How does a binder grip a surface of β-strands where acidic side chains lie among hydrophobic ones and aromatic rings? Glutamates give up their water reluctantly unless offered a polar partner, while nonpolar patches call for a close fit. That is the problem posed by the target, a DUF4440 domain-containing protein from Trichococcus ilyis. The binder is a nanobody, numbered sequentially along its chain. All structures and binding outcomes here come from computation, not experiment.

Target sequence: MILQVYRKYHEYMVEKNTLALSVLLDDAFELVHMTGYAQTKNEWLDQIDAEAMRYYSSAEKDVTVSGRNDTATITGRNLVDARINGYRNTWRLQLEMEFLKRNGIWTIIYATASAY

Starting nanobody: QVQLQESGGGLVQAGGSLRLSCAASERLDSFKAVGWFRQGPGKEREFAAAIRWLGGFTYYADSVKGRFTISRDNDKNTVYLQMNSLKPDDTAVYYCAAVAKGGPSYKGDEDFYAYWGQGTQVTVSS

Each trial makes an edit to the working design, the best so far, and is judged against it.

Trial 1. What happens with tyrosine in place of Arg52, a residue in the binder's CDR2 loop that forms a salt bridge with target Glu98 and lies against target Tyr110?

Prediction: Binding is sharply reduced, and the variant cannot be placed reliably on the target. Tyrosine offers a flat surface but no positive charge, so losing the partner for Glu98 is a likely cause. Arg52 stays.

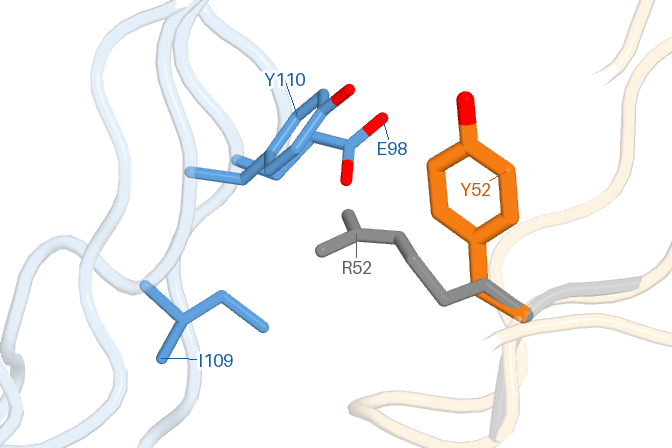
Tyrosine (orange) in place of Arg52 (gray), overlaid on the earlier pose, with target Glu98, Ile109 and Tyr110 (blue). In every panel, a dashed line is a polar contact in that particular model; a bond that most other predictions lack is treated as absent in the text.

Trial 2. How does the design fare with lysine in place of Ser105, the CDR3 residue that hydrogen-bonds to target Tyr110?

Prediction: The variant ranks lower, and its position on the target is uncertain. A long, charged chain probably cannot reproduce the close-range bond of a small serine. The edit is dropped.

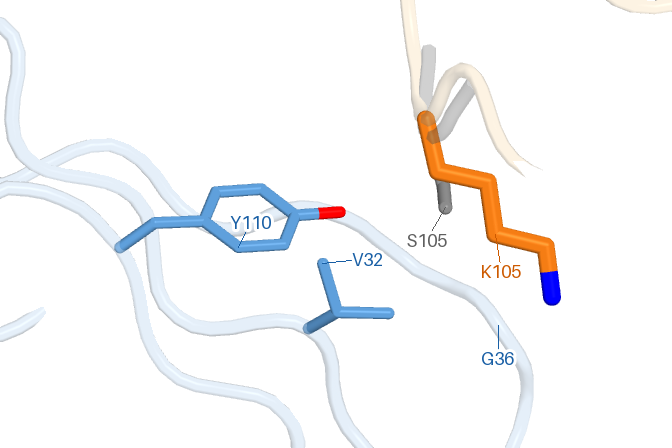
Lysine in place of Ser105, with target Val32, Gly36 and Tyr110.

Trial 3. In CDR2, Phe57 rests against target Thr71, Ala72, Glu98 and Ile109. What is the effect of tyrosine in place of Phe57?

Prediction: A much weaker binder is expected, with no dependable binding arrangement. The only addition is a hydroxyl, which may lack room or a hydrogen-bond partner here. Phe57 is kept.

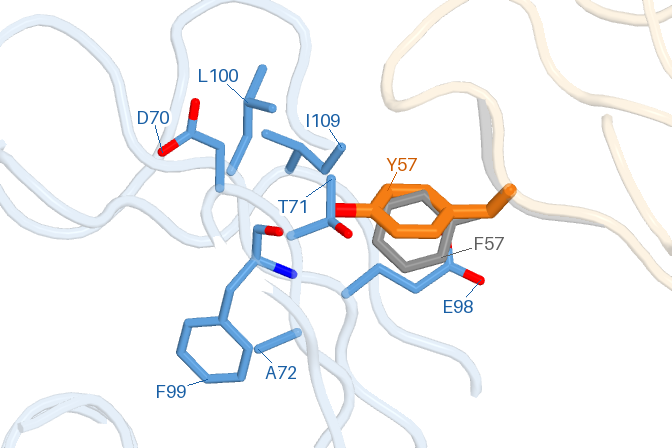
Tyrosine in place of Phe57, overlaid on the earlier pose, with target residues including Thr71, Ala72, Glu98 and Ile109.

Trial 4. What about asparagine in place of Tyr59, the CDR2 residue that hydrogen-bonds to target Glu98?

Prediction: Binding is essentially unchanged. The shorter asparagine makes no consistent contact with the target, which suggests that the tyrosine's bond adds little, perhaps because Arg52 already pairs with Glu98. The working design retains Tyr59.

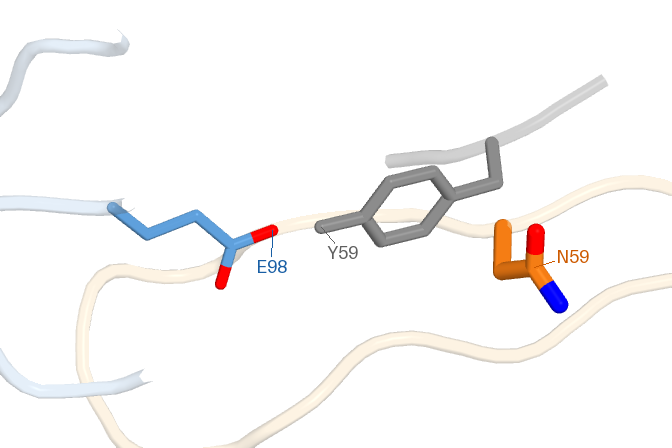
Asparagine in place of Tyr59, with target Glu98.

Trial 5. Tyr106 in CDR3 leans on target Tyr110. What follows from asparagine in place of Tyr106?

Prediction: The variant comes out ahead. Asn106 only brushes target Val32, Gly36 and Tyr110, while binder Tyr59 now settles against Glu98. Such light contacts do not explain the gain, though removing a bulky ring may let the loops seat better. Asn106 joins the working design.

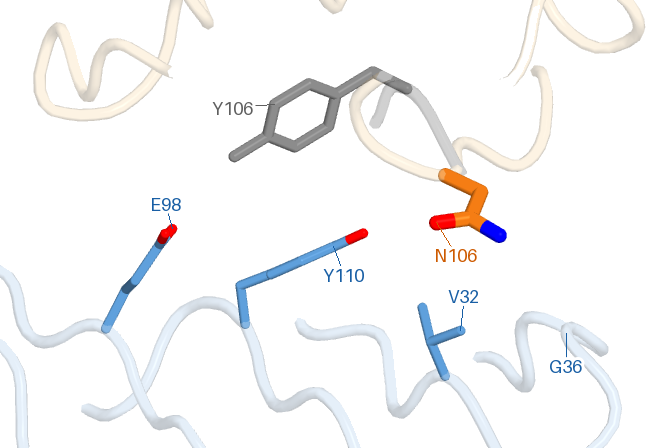
Asparagine in place of Tyr106, with target Val32, Gly36, Glu98 and Tyr110.

Trial 6. What does methionine in place of Phe57 do, where the CDR2 ring meets target Thr71, Ala72, Glu98 and Ile109?

Prediction: The edit is computed to be highly unfavorable, and no trustworthy pose emerges. Methionine is hydrophobic but flexible, and probably cannot supply the broad, rigid face of a ring. It is not adopted.

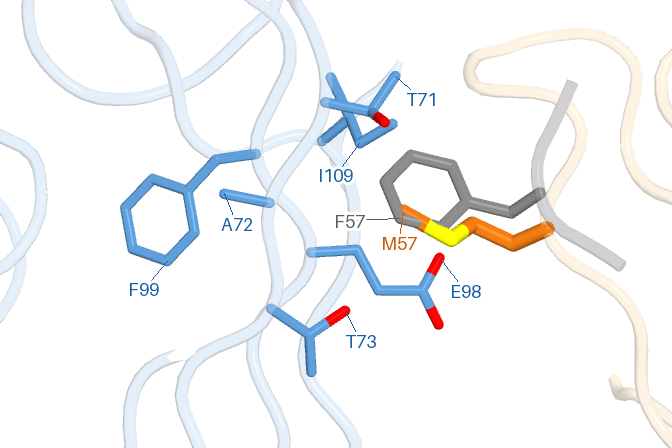
Methionine in place of Phe57, with target residues including Thr71, Ala72, Glu98 and Ile109.

Trial 7. And leucine in place of Phe57, at that same patch of target Thr71, Ala72, Glu98 and Ile109?

Prediction: This variant ranks far lower, again without a reliable placement. Taken with tyrosine and methionine, branched leucine suggests that neither aromatic nor hydrophobic character suffices alone: the patch seems to favor the shape of an unsubstituted ring. Phe57 remains.

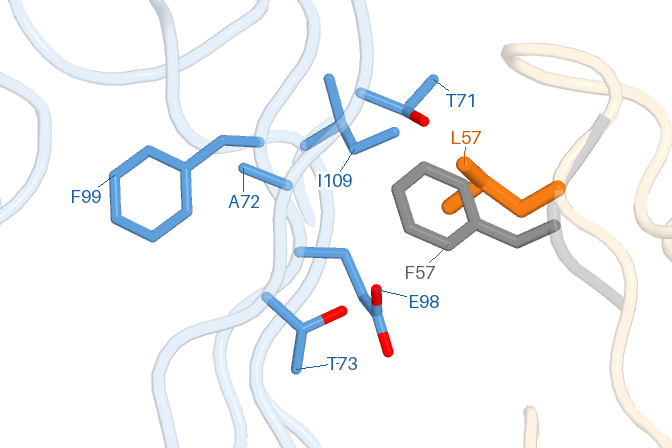
Leucine in place of Phe57, with target residues including Thr71, Ala72, Glu98 and Ile109.

Trial 8. In the working design, Lys107 of CDR3 forms a salt bridge with target Glu96 and lies along Tyr110. What comes of methionine in place of Lys107?

Prediction: Binding is greatly reduced, and how the variant sits is unclear. Methionine has similar reach but lacks a hydrogen-bond donor at its tip, which may leave polar target groups without a partner. Lys107 stays.

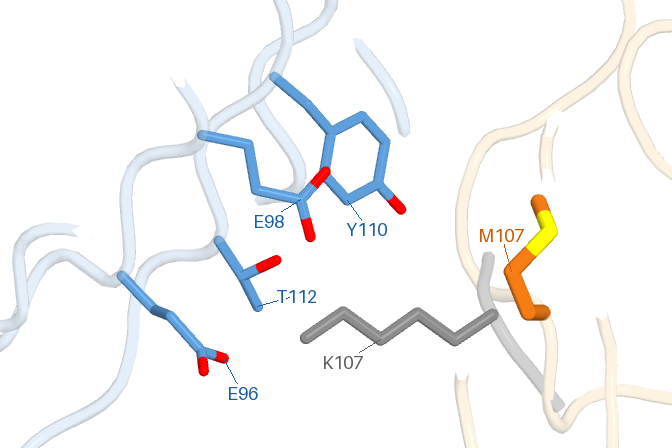
Methionine in place of Lys107, overlaid on the earlier pose, with target Glu96, Glu98, Tyr110 and Thr112.

Trial 9. With Asn106 beside it, Ser105 of CDR3 now hydrogen-bonds to target Glu30. How does lysine in place of Ser105 fare in this setting?

Prediction: It falls far behind. Lys105 forms a salt bridge with target Glu43, but binder Lys107 loses its bridge to Glu96. The long side chain may shift the binder at the expense of existing contacts, so a new ion pair need not be a net gain. Serine, preferred in both settings, is kept.

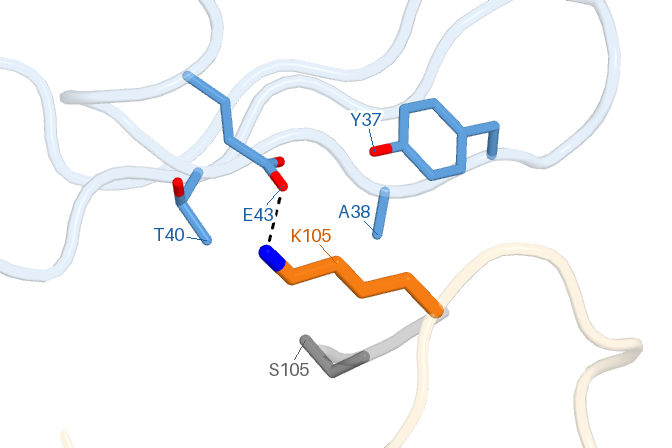
Lysine in place of Ser105, with the earlier binder overlaid on the new pose beside target Tyr37, Ala38, Thr40 and Glu43.

Trial 10. Pro104 in CDR3 only grazes target Glu30 and Ala38. What is the result of arginine in place of Pro104?

Prediction: Binding is improved. Arg104 hydrogen-bonds to target Tyr37 and the backbone of Ala38, and forms a salt bridge with Glu43 on a helix. The backbone of binder Ser105 also gains a hydrogen bond to target Tyr110. Arginine's reach and charged, donor-rich tip probably suit this polar area, and unlike Lys105 it engages Glu43 from a position that had little contact to lose. Arg104 is carried forward.

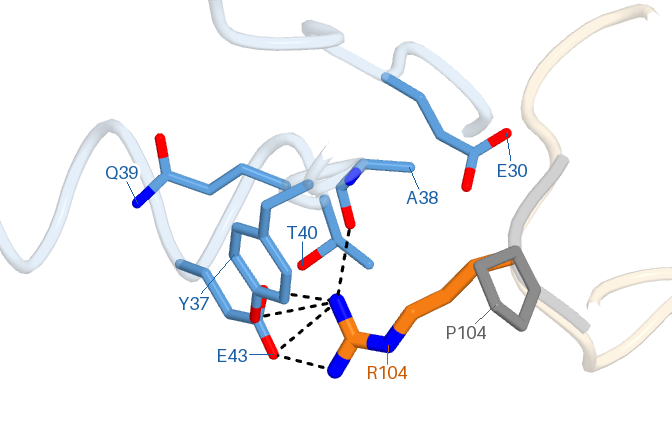
Arginine in place of Pro104, with target residues including Glu30, Tyr37, Ala38 and Glu43.

Trial 11. What happens with histidine in place of Leu54, the CDR2 residue nestled against target Leu100 and Ile109?

Prediction: The variant is expected to be a far weaker binder. His54 makes only glancing contact with target Asp26, Ala28, Arg102 and Ile109, and the packing against Leu100 is gone. A polar ring seems a poor match for this aliphatic patch. Leu54 is retained.

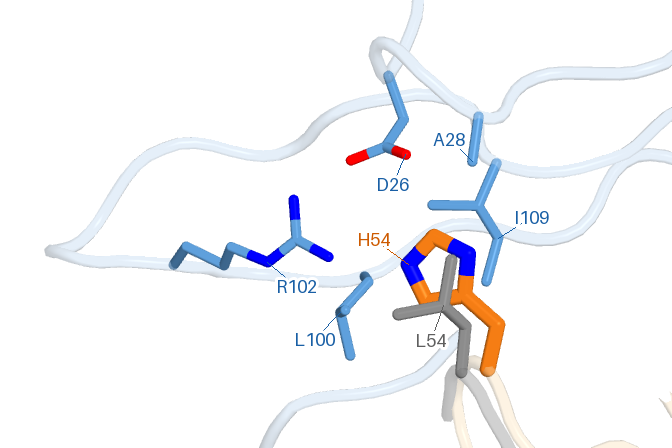
Histidine in place of Leu54, with target Asp26, Ala28, Leu100, Arg102 and Ile109.

Trial 12. Arg104 in CDR3 bonds to target Tyr37, the Ala38 backbone and Glu43. How does tyrosine in place of Arg104 compare?

Prediction: It ranks much lower. Tyr104 lies against target Ala38, Gln39 and Thr40 without arginine's polar bonds, and binder Asn106 loses a hydrogen bond that it makes to the target's Gly36 backbone in the working design. Arginine's advantage therefore seems to come from charge and hydrogen bonding more than bulk. Arg104 stays.

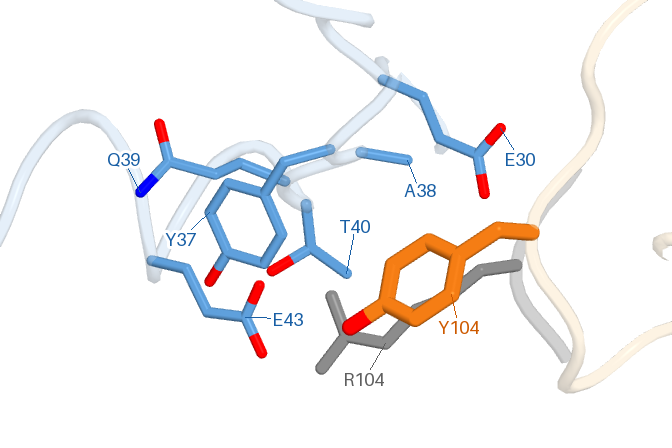
Tyrosine in place of Arg104, with target residues including Ala38, Gln39, Thr40 and Glu43.

Trial 13. In CDR1, Lys32 forms a salt bridge with target Glu30. What is the effect of asparagine in place of Lys32?

Prediction: The change is computed to be strongly unfavorable. Asn32 scarcely reaches Glu30, and being both shorter and neutral, it probably cannot stand in for the ion pair. The working design keeps Lys32.

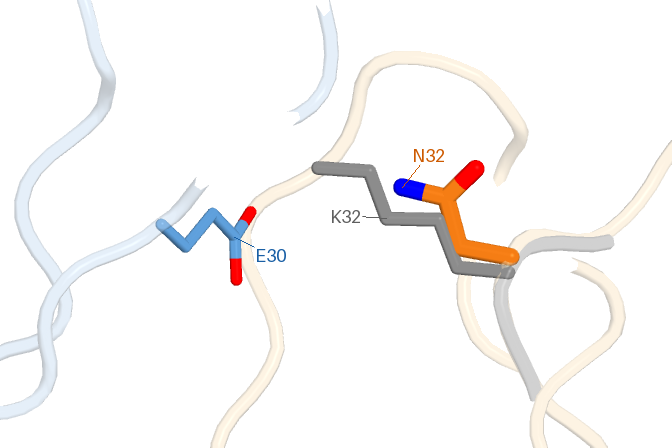
Asparagine in place of Lys32, with target Glu30.

Trial 14. What about glutamine in place of Lys107, which in CDR3 now pairs with target Glu96, lies along Tyr110 and hydrogen-bonds to Thr112?

Prediction: The two designs come out about level. Gln107 gives up the bonds to Glu96 and Thr112, but still lies against Tyr110 and now hydrogen-bonds to it. Set beside methionine, which was tried before Arg104 was added, this suggests that a polar tip matters more here than charge. With no clear gain, Lys107 remains.

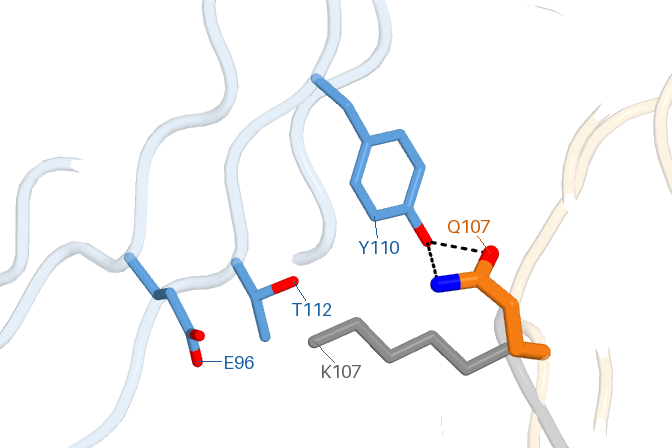
Glutamine in place of Lys107, with target Glu96, Tyr110 and Thr112.

Trial 15. With Arg104 and Asn106 present, Phe57 of CDR2 still contacts target Thr71, Ala72, Glu98 and Ile109. How does tyrosine in place of Phe57 do now?

Prediction: Binding is again heavily reduced, and the pose cannot be trusted. The CDR3 edits apparently do not offset the cost of a hydroxyl at this patch. Phe57 is kept.

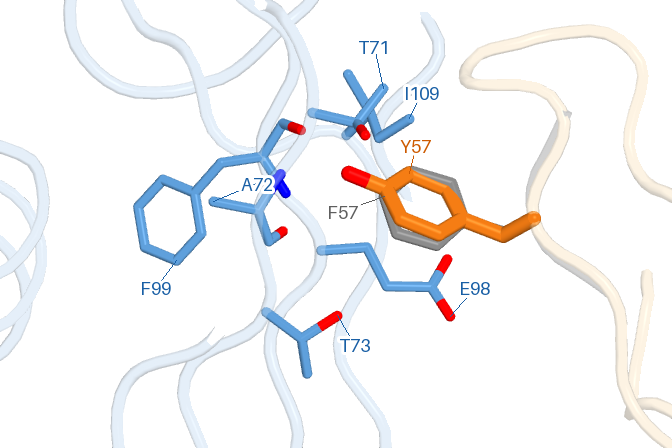
Tyrosine in place of Phe57, overlaid on the earlier pose, with target residues including Thr71, Ala72, Glu98 and Ile109.

The best design overall is that of trial 10, with asparagine in place of Tyr106 and arginine in place of Pro104. It ranks far higher than the start in predicted binding, though confidence in its modelled interface is only moderate.

Final nanobody: QVQLQESGGGLVQAGGSLRLSCAASERLDSFKAVGWFRQGPGKEREFAAAIRWLGGFTYYADSVKGRFTISRDNDKNTVYLQMNSLKPDDTAVYYCAAVAKGGRSNKGDEDFYAYWGQGTQVTVSS

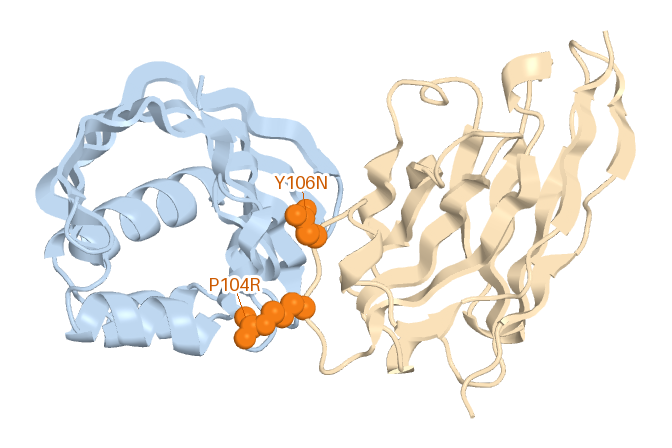
The whole final complex, with the target pale blue, the binder pale orange, and the changed side chains, Arg104 and Asn106, as orange spheres.

What does this target want from a binder? The predictions favor long, positively charged side chains facing its glutamates: binder Lys32 at target Glu30, Arg52 at Glu98, and Arg104 at Glu43. They also favor closely fitted nonpolar groups in CDR2, with Leu54 against target Leu100 and Ile109, and Phe57 against Thr71, Ala72, Glu98 and Ile109. In CDR3, they prefer small polar residues at binder positions 105 and 106, bonding to target Glu30, Tyr110 and the Gly36 backbone, and a long side chain with a polar tip, lysine or glutamine, at 107. Binder position 59 appears more forgiving.

The predictions argue against neutral replacements at binder positions 32, 52 and 104, a polar ring at 54, lysine at 105, a bulky tyrosine at 106 and a nonpolar tip at 107. At 57, they disfavor even close relatives of phenylalanine.